Tuning a minibinder against a Gemmatimonadota peroxiredoxin

The surface this binder covers is a patchwork of loops and stretches of helix, with exposed hydrophobic side chains in the middle and charged ones around the rim. It belongs to a peroxiredoxin from Gemmatimonadota, and a 78-residue minibinder lays two helices across it. All structures and binding effects here come from computation, not measurement.

Target: MTASVAPSAIPAVGSAAPDFTLASTSGEKVTLSALRGRPVLLAFFPLAFTSTCTAELCAFSDDFDVFGERGVHVLPISVDAVPSLKAFKEHYAMKVELLSDFKREASRAYGVLHEERYHSLRAYFLVDAEGVVRWTHVETVPGQHRSNEEILAEVAKLG

Starting binder: MKKLRRKLMEILFDLRQKLAEILEESGGKNSKKIITLLEKLAKFYEFLEEYGDSLSEEEFIEAFIKFIKYIFKSLRRN

Predicted starting complex, target first:
């Protein structure tokens, strides 16, 4: 039996995004509800240092100013511990801050934790300035990720 | 059983965390060796993402043991 990659617990479009407070590579904690007033892209990724995650996050970094001009906080999240995320960010000179869901609490709240492999699925949640989920996507094919063009098109729909 | 696989994955996460802590504490010394080990660990995760669901419990354990042996050989190489 093939496993479902879209758990029924994924927050629905139109619902309130589950809140969290996570440590980040900046040394500061990030609380989602403290970011009201701007849209937030939550980009769950399985594991630092994999080829797909590297390509995805480097693309976010390359377009860091584009996302900033659109007023969007880009928050990549994985279950990696902060030291691992710092090494990842530093090695690839990434401009984005990375969030550590080490306790898997956010991954569970968003329904994207792969319980056997104990990491998140690759998944995207666009949360508007009021904390409402406006777009979701969960990748079901290893190696696939959304392009920045596709994500920015969804951001454009907010406004 | 699926619970054994999760426990084995937790061991790999602990190893990744230790390697990253060593890198941070060393002020970047030996960073190439440590980054290479982190990348090798990540390749094993990619292998499991692609093929892990098709592995029996015995095949999973064998793959894990072979990988651990591979990492130890890399650590002995200077």
């Amino acid at each position: 039996m093939t496993a479902s990659v879209a758990p029924s617990a994924i927050p629905a479009v139109g619902s309130a995004a589950p809140d969290f407070t996570l440590a980040s590579t900046s040394g500061e904690k990030v609380t989602l509800s403290a970011l009201r007033g701007r849209p937030v892209l939550l980009a769950f990724f399985p594991l630092a240092f994999t080829s797909t995650c590297t390509a995805e996050l480097c693309a976010f970094s390359d377009d860091f100013d584009v996302f900033g001009e659109r007023g969007v906080h880009v928050l990549p999240i994985s279950v990696d511990a902060v030291p691992s995320l710092k090494a990842f960010k530093e090695h690839y000179a990434m401009k984005v801050e990375l969030l550590s869901d080490f306790k898997r609490e956010a991954s569970r709240a968003y329904g994207v934790l792969h319980e056997e492999r104990y990491h998140s699925l690759r998944a995207y949640f666009l949360v508007d300035a009021e904390g409402v989920v406006r777009w979701t996507h969960v990748e079901t094919v290893p190696g696939q990720h959304r392009s920045n063009e596709e994500i920015l098109a969804e951001v454009a729909k907010l406004g | 059983m699926k619970k054994l696989r999760r426990k084995l994955m937790e061991i790999l996460f602990d190893l990744r965390q230790k390697l990253a802590e060593i890198l941070e504490e060393s002020g970047g010394k030996n960073s190439k060796k440590i980054i290479t080990l982190l990348e090798k660990l990540a390749k094993f995760y990619e292998f499991l993402e692609e093929y892990g669901d098709s592995l029996s419990e015995e095949e999973f354990i064998e793959a894990f043991i072979k990988f651990i042996k591979y990492i130890f050989k890399s650590l002995r190489r200077n």

The binder's first helix runs from the target's charged loop at E115 to Y118, over L47 and V79, to the helix around P83. Its second helix crosses the target's F49 and T50. Each design adds substitutions to the current lead, the best binder so far.

Design 1 makes K2R near the binder's N-terminus, where the lysine only grazes the target's E116. With K2R installed, the binder is predicted to be equivalent to the start, which remains the current lead. The arginine rests against E116 and forms a salt bridge, but an exposed ion pair competes with water and may be worth little.

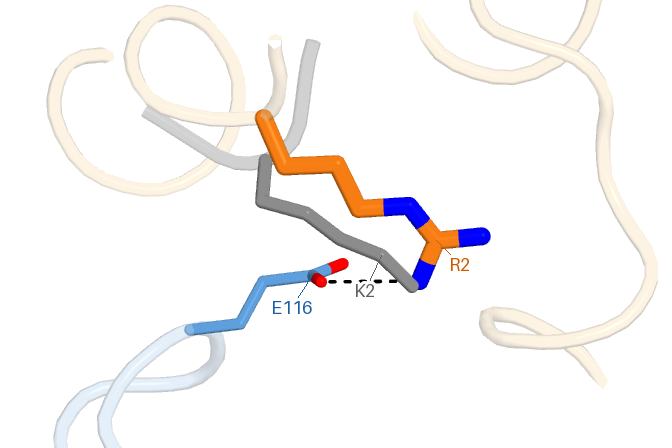
K2R beside the target's E116, with the old side chain gray, the new one orange and target residues blue. Only one of the repeated predictions is pictured each time, with dashes for its possible hydrogen bonds; the description keeps to bonds found in a majority of the models.

Design 2 tries F13W in the first helix, where the phenylalanine sits on the target's L47, V79 and Y118. Bottom line on F13W: poorer predicted binding. Tryptophan keeps those partners, adds the target's D80 and H119, and hydrogen bonds to its R117 backbone. However, the binder's R5 loses its salt bridge to the target's E116, suggesting that the larger ring shifts the helix.

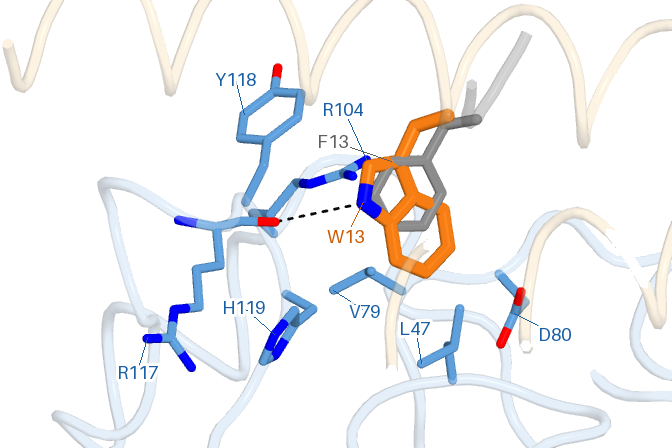
F13W among target residues including L47, V79, Y118 and H119.

Design 3 pairs K2R with E25K. The old lysine brushes the target's E116, while the glutamate, in the first helix, has no lasting target contact. Computationally, this binder compares favorably with the current lead, and both substitutions carry forward. R2 again bridges to the target's E116, and K25 finds no steady partner. Since K2R alone was neutral, the gain points to E25K or the combination, though the contacts do not explain it.

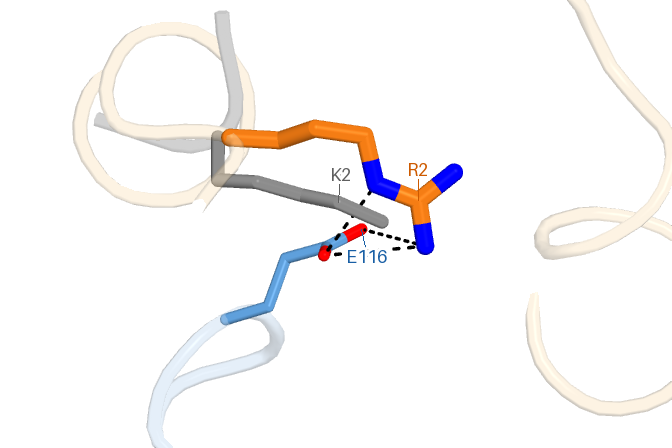
K2R next to the target's E116.

Design 4 combines R5S and Y45N. In the first helix, R5 forms a salt bridge with the target's E116; in the second, Y45 lies against the target's P46, L47, T50 and H119. The short version: likely no change in binding, so neither is kept. Serine still touches E116 without the bridge, and asparagine retains only L47. Both large side chains appear dispensable.

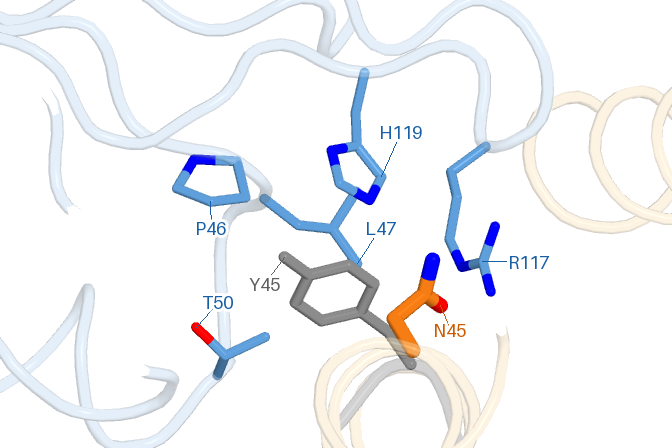
Y45N with the target's P46, L47, T50, R117 and H119.

Design 5 introduces R6Y and E39F. R6, in the first helix, pairs with the target's E115 and hydrogen bonds to its Y118. E39, in the second, rests on the target's F49 and hydrogen bonds to its Y92. Owing to these substitutions, the modelled complex weakens sharply. Tyrosine moves to the target's E116 and R117, while phenylalanine meets its F49, H91 and Y92. The aromatic contacts probably fail to repay the lost polar ones, though either substitution could be responsible.

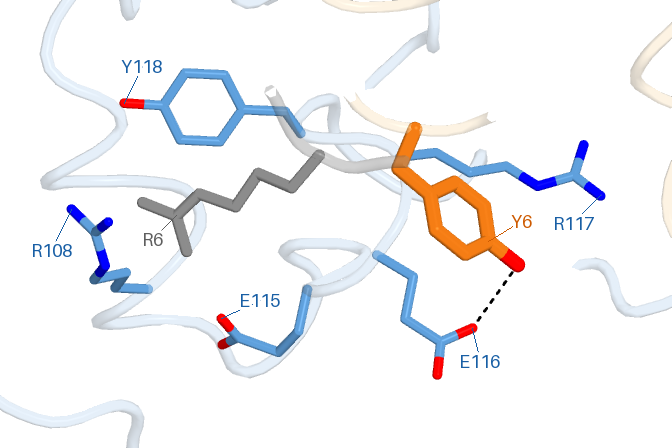
R6Y near the target's R108 and its loop from E115 to Y118.

Design 6 makes M9I and E39D. The methionine, in the first helix, leans on the target's R117, and the glutamate reaches its F49 and Y92. The predicted interaction loses a great deal of strength against the current lead. Isoleucine still meets R117, but aspartate, a carbon shorter than glutamate, hardly reaches F49 and drops the Y92 bond. Lost reach may matter, as may the poorer fit of a branched isoleucine in a helix.

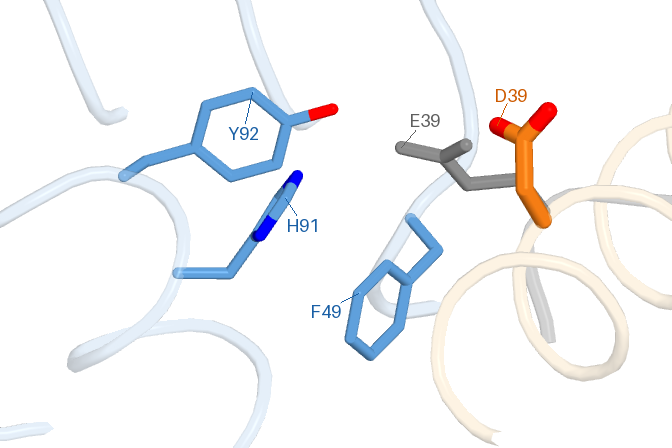
E39D facing the target's F49, H91 and Y92.

Design 7 joins F13W to E21R, both in the first helix. F13 covers the target's L47, V79 and Y118, and E21 skims its P83. With this pair installed, the binder is expected to be far inferior. Tryptophan leaves Y118 for the target's F102 and R104, and arginine makes no stable contact. Both tryptophan designs break the binder's R5 salt bridge, again hinting at a displaced helix, although that bridge itself seemed expendable in design 4.

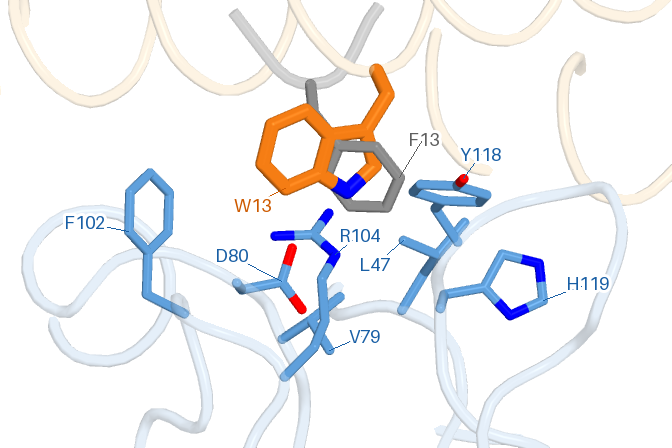
F13W amid target residues including L47, V79, F102 and R104.

Design 8 tests R16Q and I35H. From the first helix, R16 touches the target's L47, hydrogen bonds to its A48 backbone and pairs with its D80. From the second, I35 nestles against the target's F49 and H91. Bottom line: much poorer predicted binding. No reliable bound arrangement emerges, so the new contacts are unknown. Removing a charge while making a hydrophobic contact polar may loosen both helices.

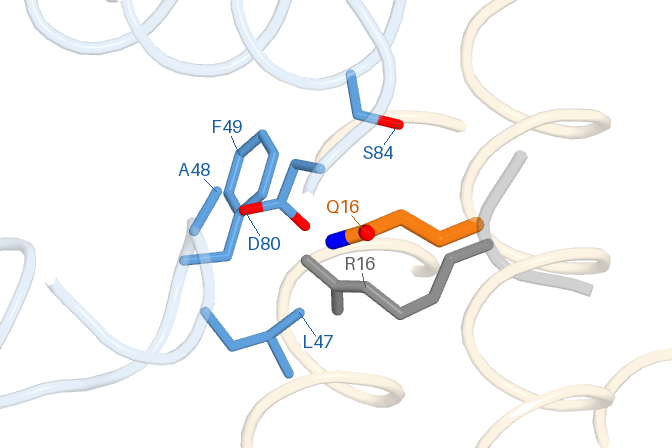
R16Q with the target's L47, A48, F49, D80 and S84.

Design 9 brings R6M and A20V to the first helix. R6 engages the target's E115 and Y118, and A20 sits against its P83 and S84. Computationally, this binder compares very unfavorably with the current lead. Its placement on the target is uncertain, so explanations are tentative: methionine cannot form the salt bridge, and valine may crowd a spot suited to alanine.

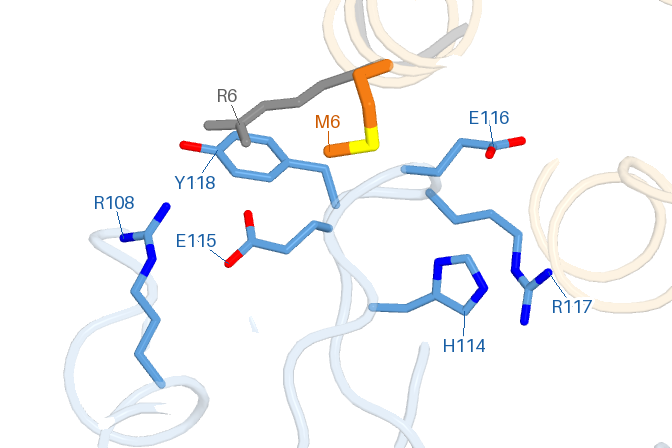
R6M laid onto the earlier design's pose, near target residues including E115, E116 and Y118.

Design 10 makes Y45D, replacing the tyrosine that lies on the target's P46, L47, T50 and H119. The short version for Y45D: likely better binding, and it joins the current lead. The aspartate keeps the L47 contact, and its backbone hydrogen bonds to the target's R117. The binder's M1, R2 and R6 also gain contacts with the target's E115 or E116. Asparagine here, alongside R5S, brought no gain, so negative charge near R117 may be what helps.

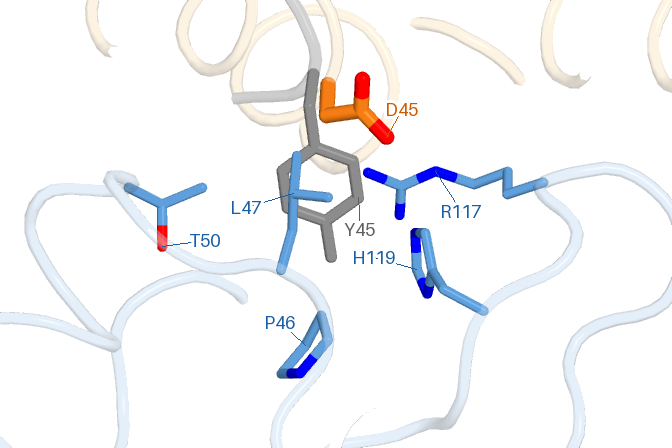
Y45D with the target's P46, L47, T50, R117 and H119.

Design 11 tries E10D, shortening a first-helix glutamate that rests on the target's Y118. With E10D, the modelled complex holds about as before, and the current lead stays. Aspartate loses Y118, while the binder's F13 and Q17 pick up contacts with the target's D80. Either the changes offset each other or the lost contact matters little.

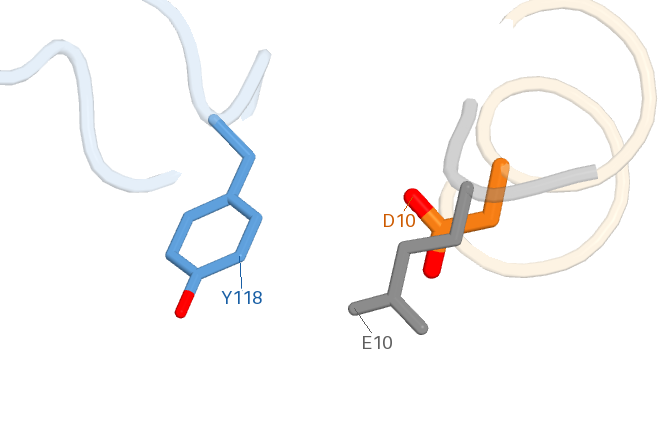
E10D beside the target's Y118.

Design 12 combines E39N and L48M in the second helix. E39 contacts the target's F49 and Y92, while L48 only brushes its R117. The predicted interaction loses much of its strength against the current lead. Methionine stays as peripheral as leucine, and asparagine merely grazes F49 and Y92. The resemblance to the E39D design suggests that a short side chain suits this position poorly, although neither substitution is tested alone.

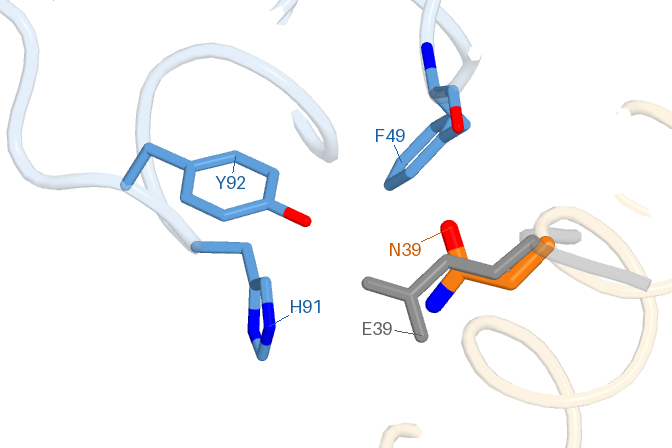
E39N facing the target's F49, H91 and Y92.

Design 13 makes E10A and E39K, replacing one glutamate on the target's Y118 and another on its F49 and Y92. With both installed, the binder is predicted to be equivalent, and neither is kept. Alanine still touches Y118. Lysine lies along F49 and hydrogen bonds to the target's H91. That a charge reversal is tolerated suggests length matters more than charge at binder position 39.

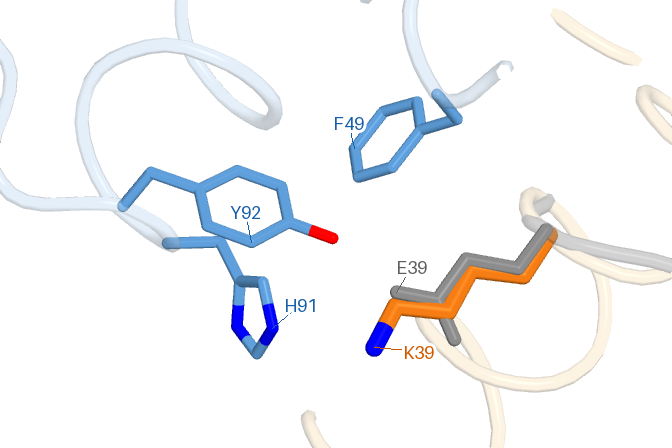
E39K facing the target's F49, H91 and Y92.

Design 14 introduces R2E and R6I, at arginines that form salt bridges with the target's E116 and E115, respectively. Bottom line: far poorer computed binding. Both bridges vanish, the new glutamate puts negative charge beside E116, and isoleucine touches only the target's Y118. This acidic stretch seems to prefer positive partners.

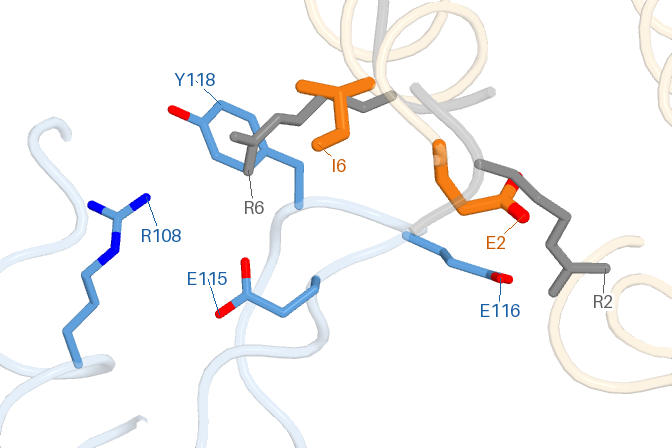
R6I and R2E with the target's R108, E115, E116 and Y118.

Design 15 tests R2K and R16K. In the current lead, R2 holds the target's E116 through a salt bridge and a backbone hydrogen bond, and R16 rests on its L47. Computationally, this binder compares unfavorably with the current lead. K2 touches E116 without either bond, and K16 only skims the target's L47, D80 and S84. Charge is unchanged, so arginine's reach and broad, flat tip probably matter at one or both sites.

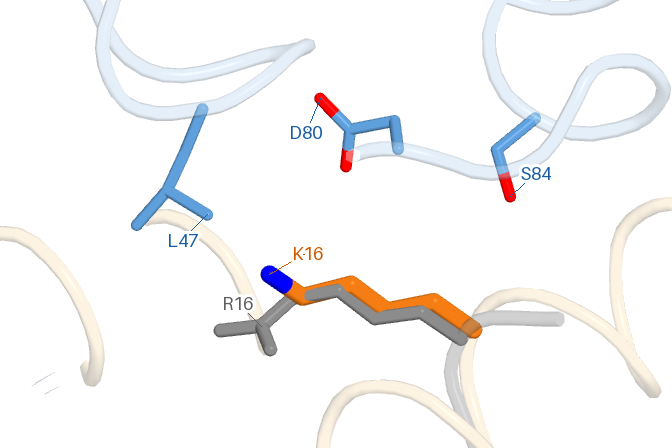
R16K near the target's L47, D80 and S84.

Design 16 puts M9Y and L23K in the first helix. M9 leans on the target's R117, and L23 scarcely reaches its A87. The short version: likely better binding, and both enter the current lead. Tyrosine spans the target's E116 and R117, while lysine forms a salt bridge with its E90. Either could supply the gain, which comes even though the binder's E39 lets go of the target's F49 and Y92.

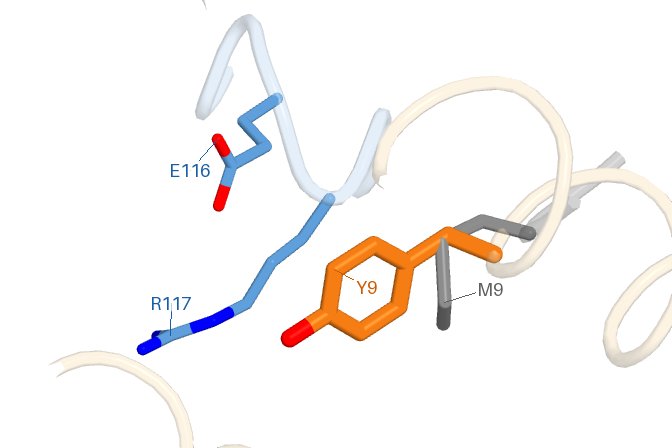
M9Y against the target's E116 and R117.

Design 17 makes Y51D, at a second-helix tyrosine with no persistent target contact. With Y51D, the modelled complex stays about as strong as before, and the substitution is not kept. Aspartate finds no partner either, as might be expected away from the interface.

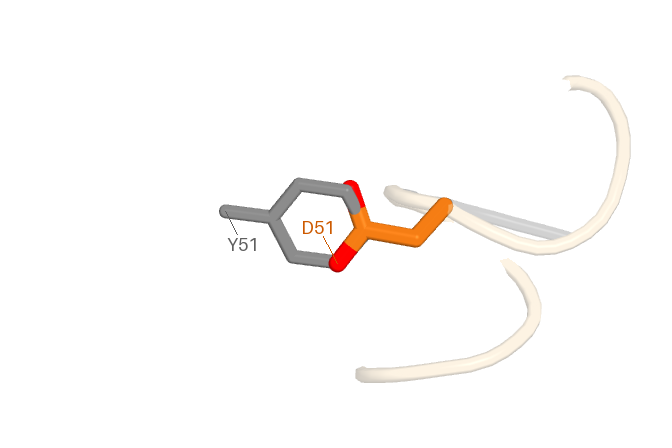
Y51D, with no target residue close enough to draw.

The best binder overall is design 16, carrying K2R, M9Y, L23K, E25K and Y45D. It is predicted to bind far better than the start, with a confidently modelled interface.

Final binder: MRKLRRKLYEILFDLRQKLAEIKEKSGGKNSKKIITLLEKLAKFDEFLEEYGDSLSEEEFIEAFIKFIKYIFKSLRRN

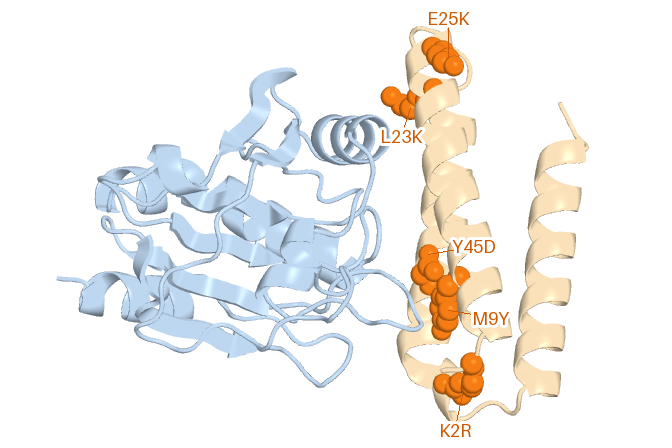
The whole final complex, with the target pale blue, the binder pale orange and side chains that differ from the start as orange spheres.

For this target, the predictions favor a hydrophobic center with matched charges around it. The binder's F13 covers the target's L47 and V79, while its I35, L38 and A42 gather on the target's F49. Nearby, the binder's R16, Q17 and E46 supply hydrogen bonds, and its small A20 fits against the target's P83.

At the rim, the favored binder has arginines at positions 2 and 6 for the target's E115 and E116, tyrosine at 9 and aspartate at 45 near the target's R117, and lysine at 23 for the target's E90. It also has lysine at 25, whose role is unexplained. Binder positions 5, 10 and 51 appear tolerant.

The predictions argue against tryptophan at binder position 13. Less certainly, because the substitutions come in pairs, they also argue against replacing the arginines at 2, 6 and 16, enlarging A20, making I35 polar, or putting a short or aromatic side chain at 39 in place of a long, flexible one.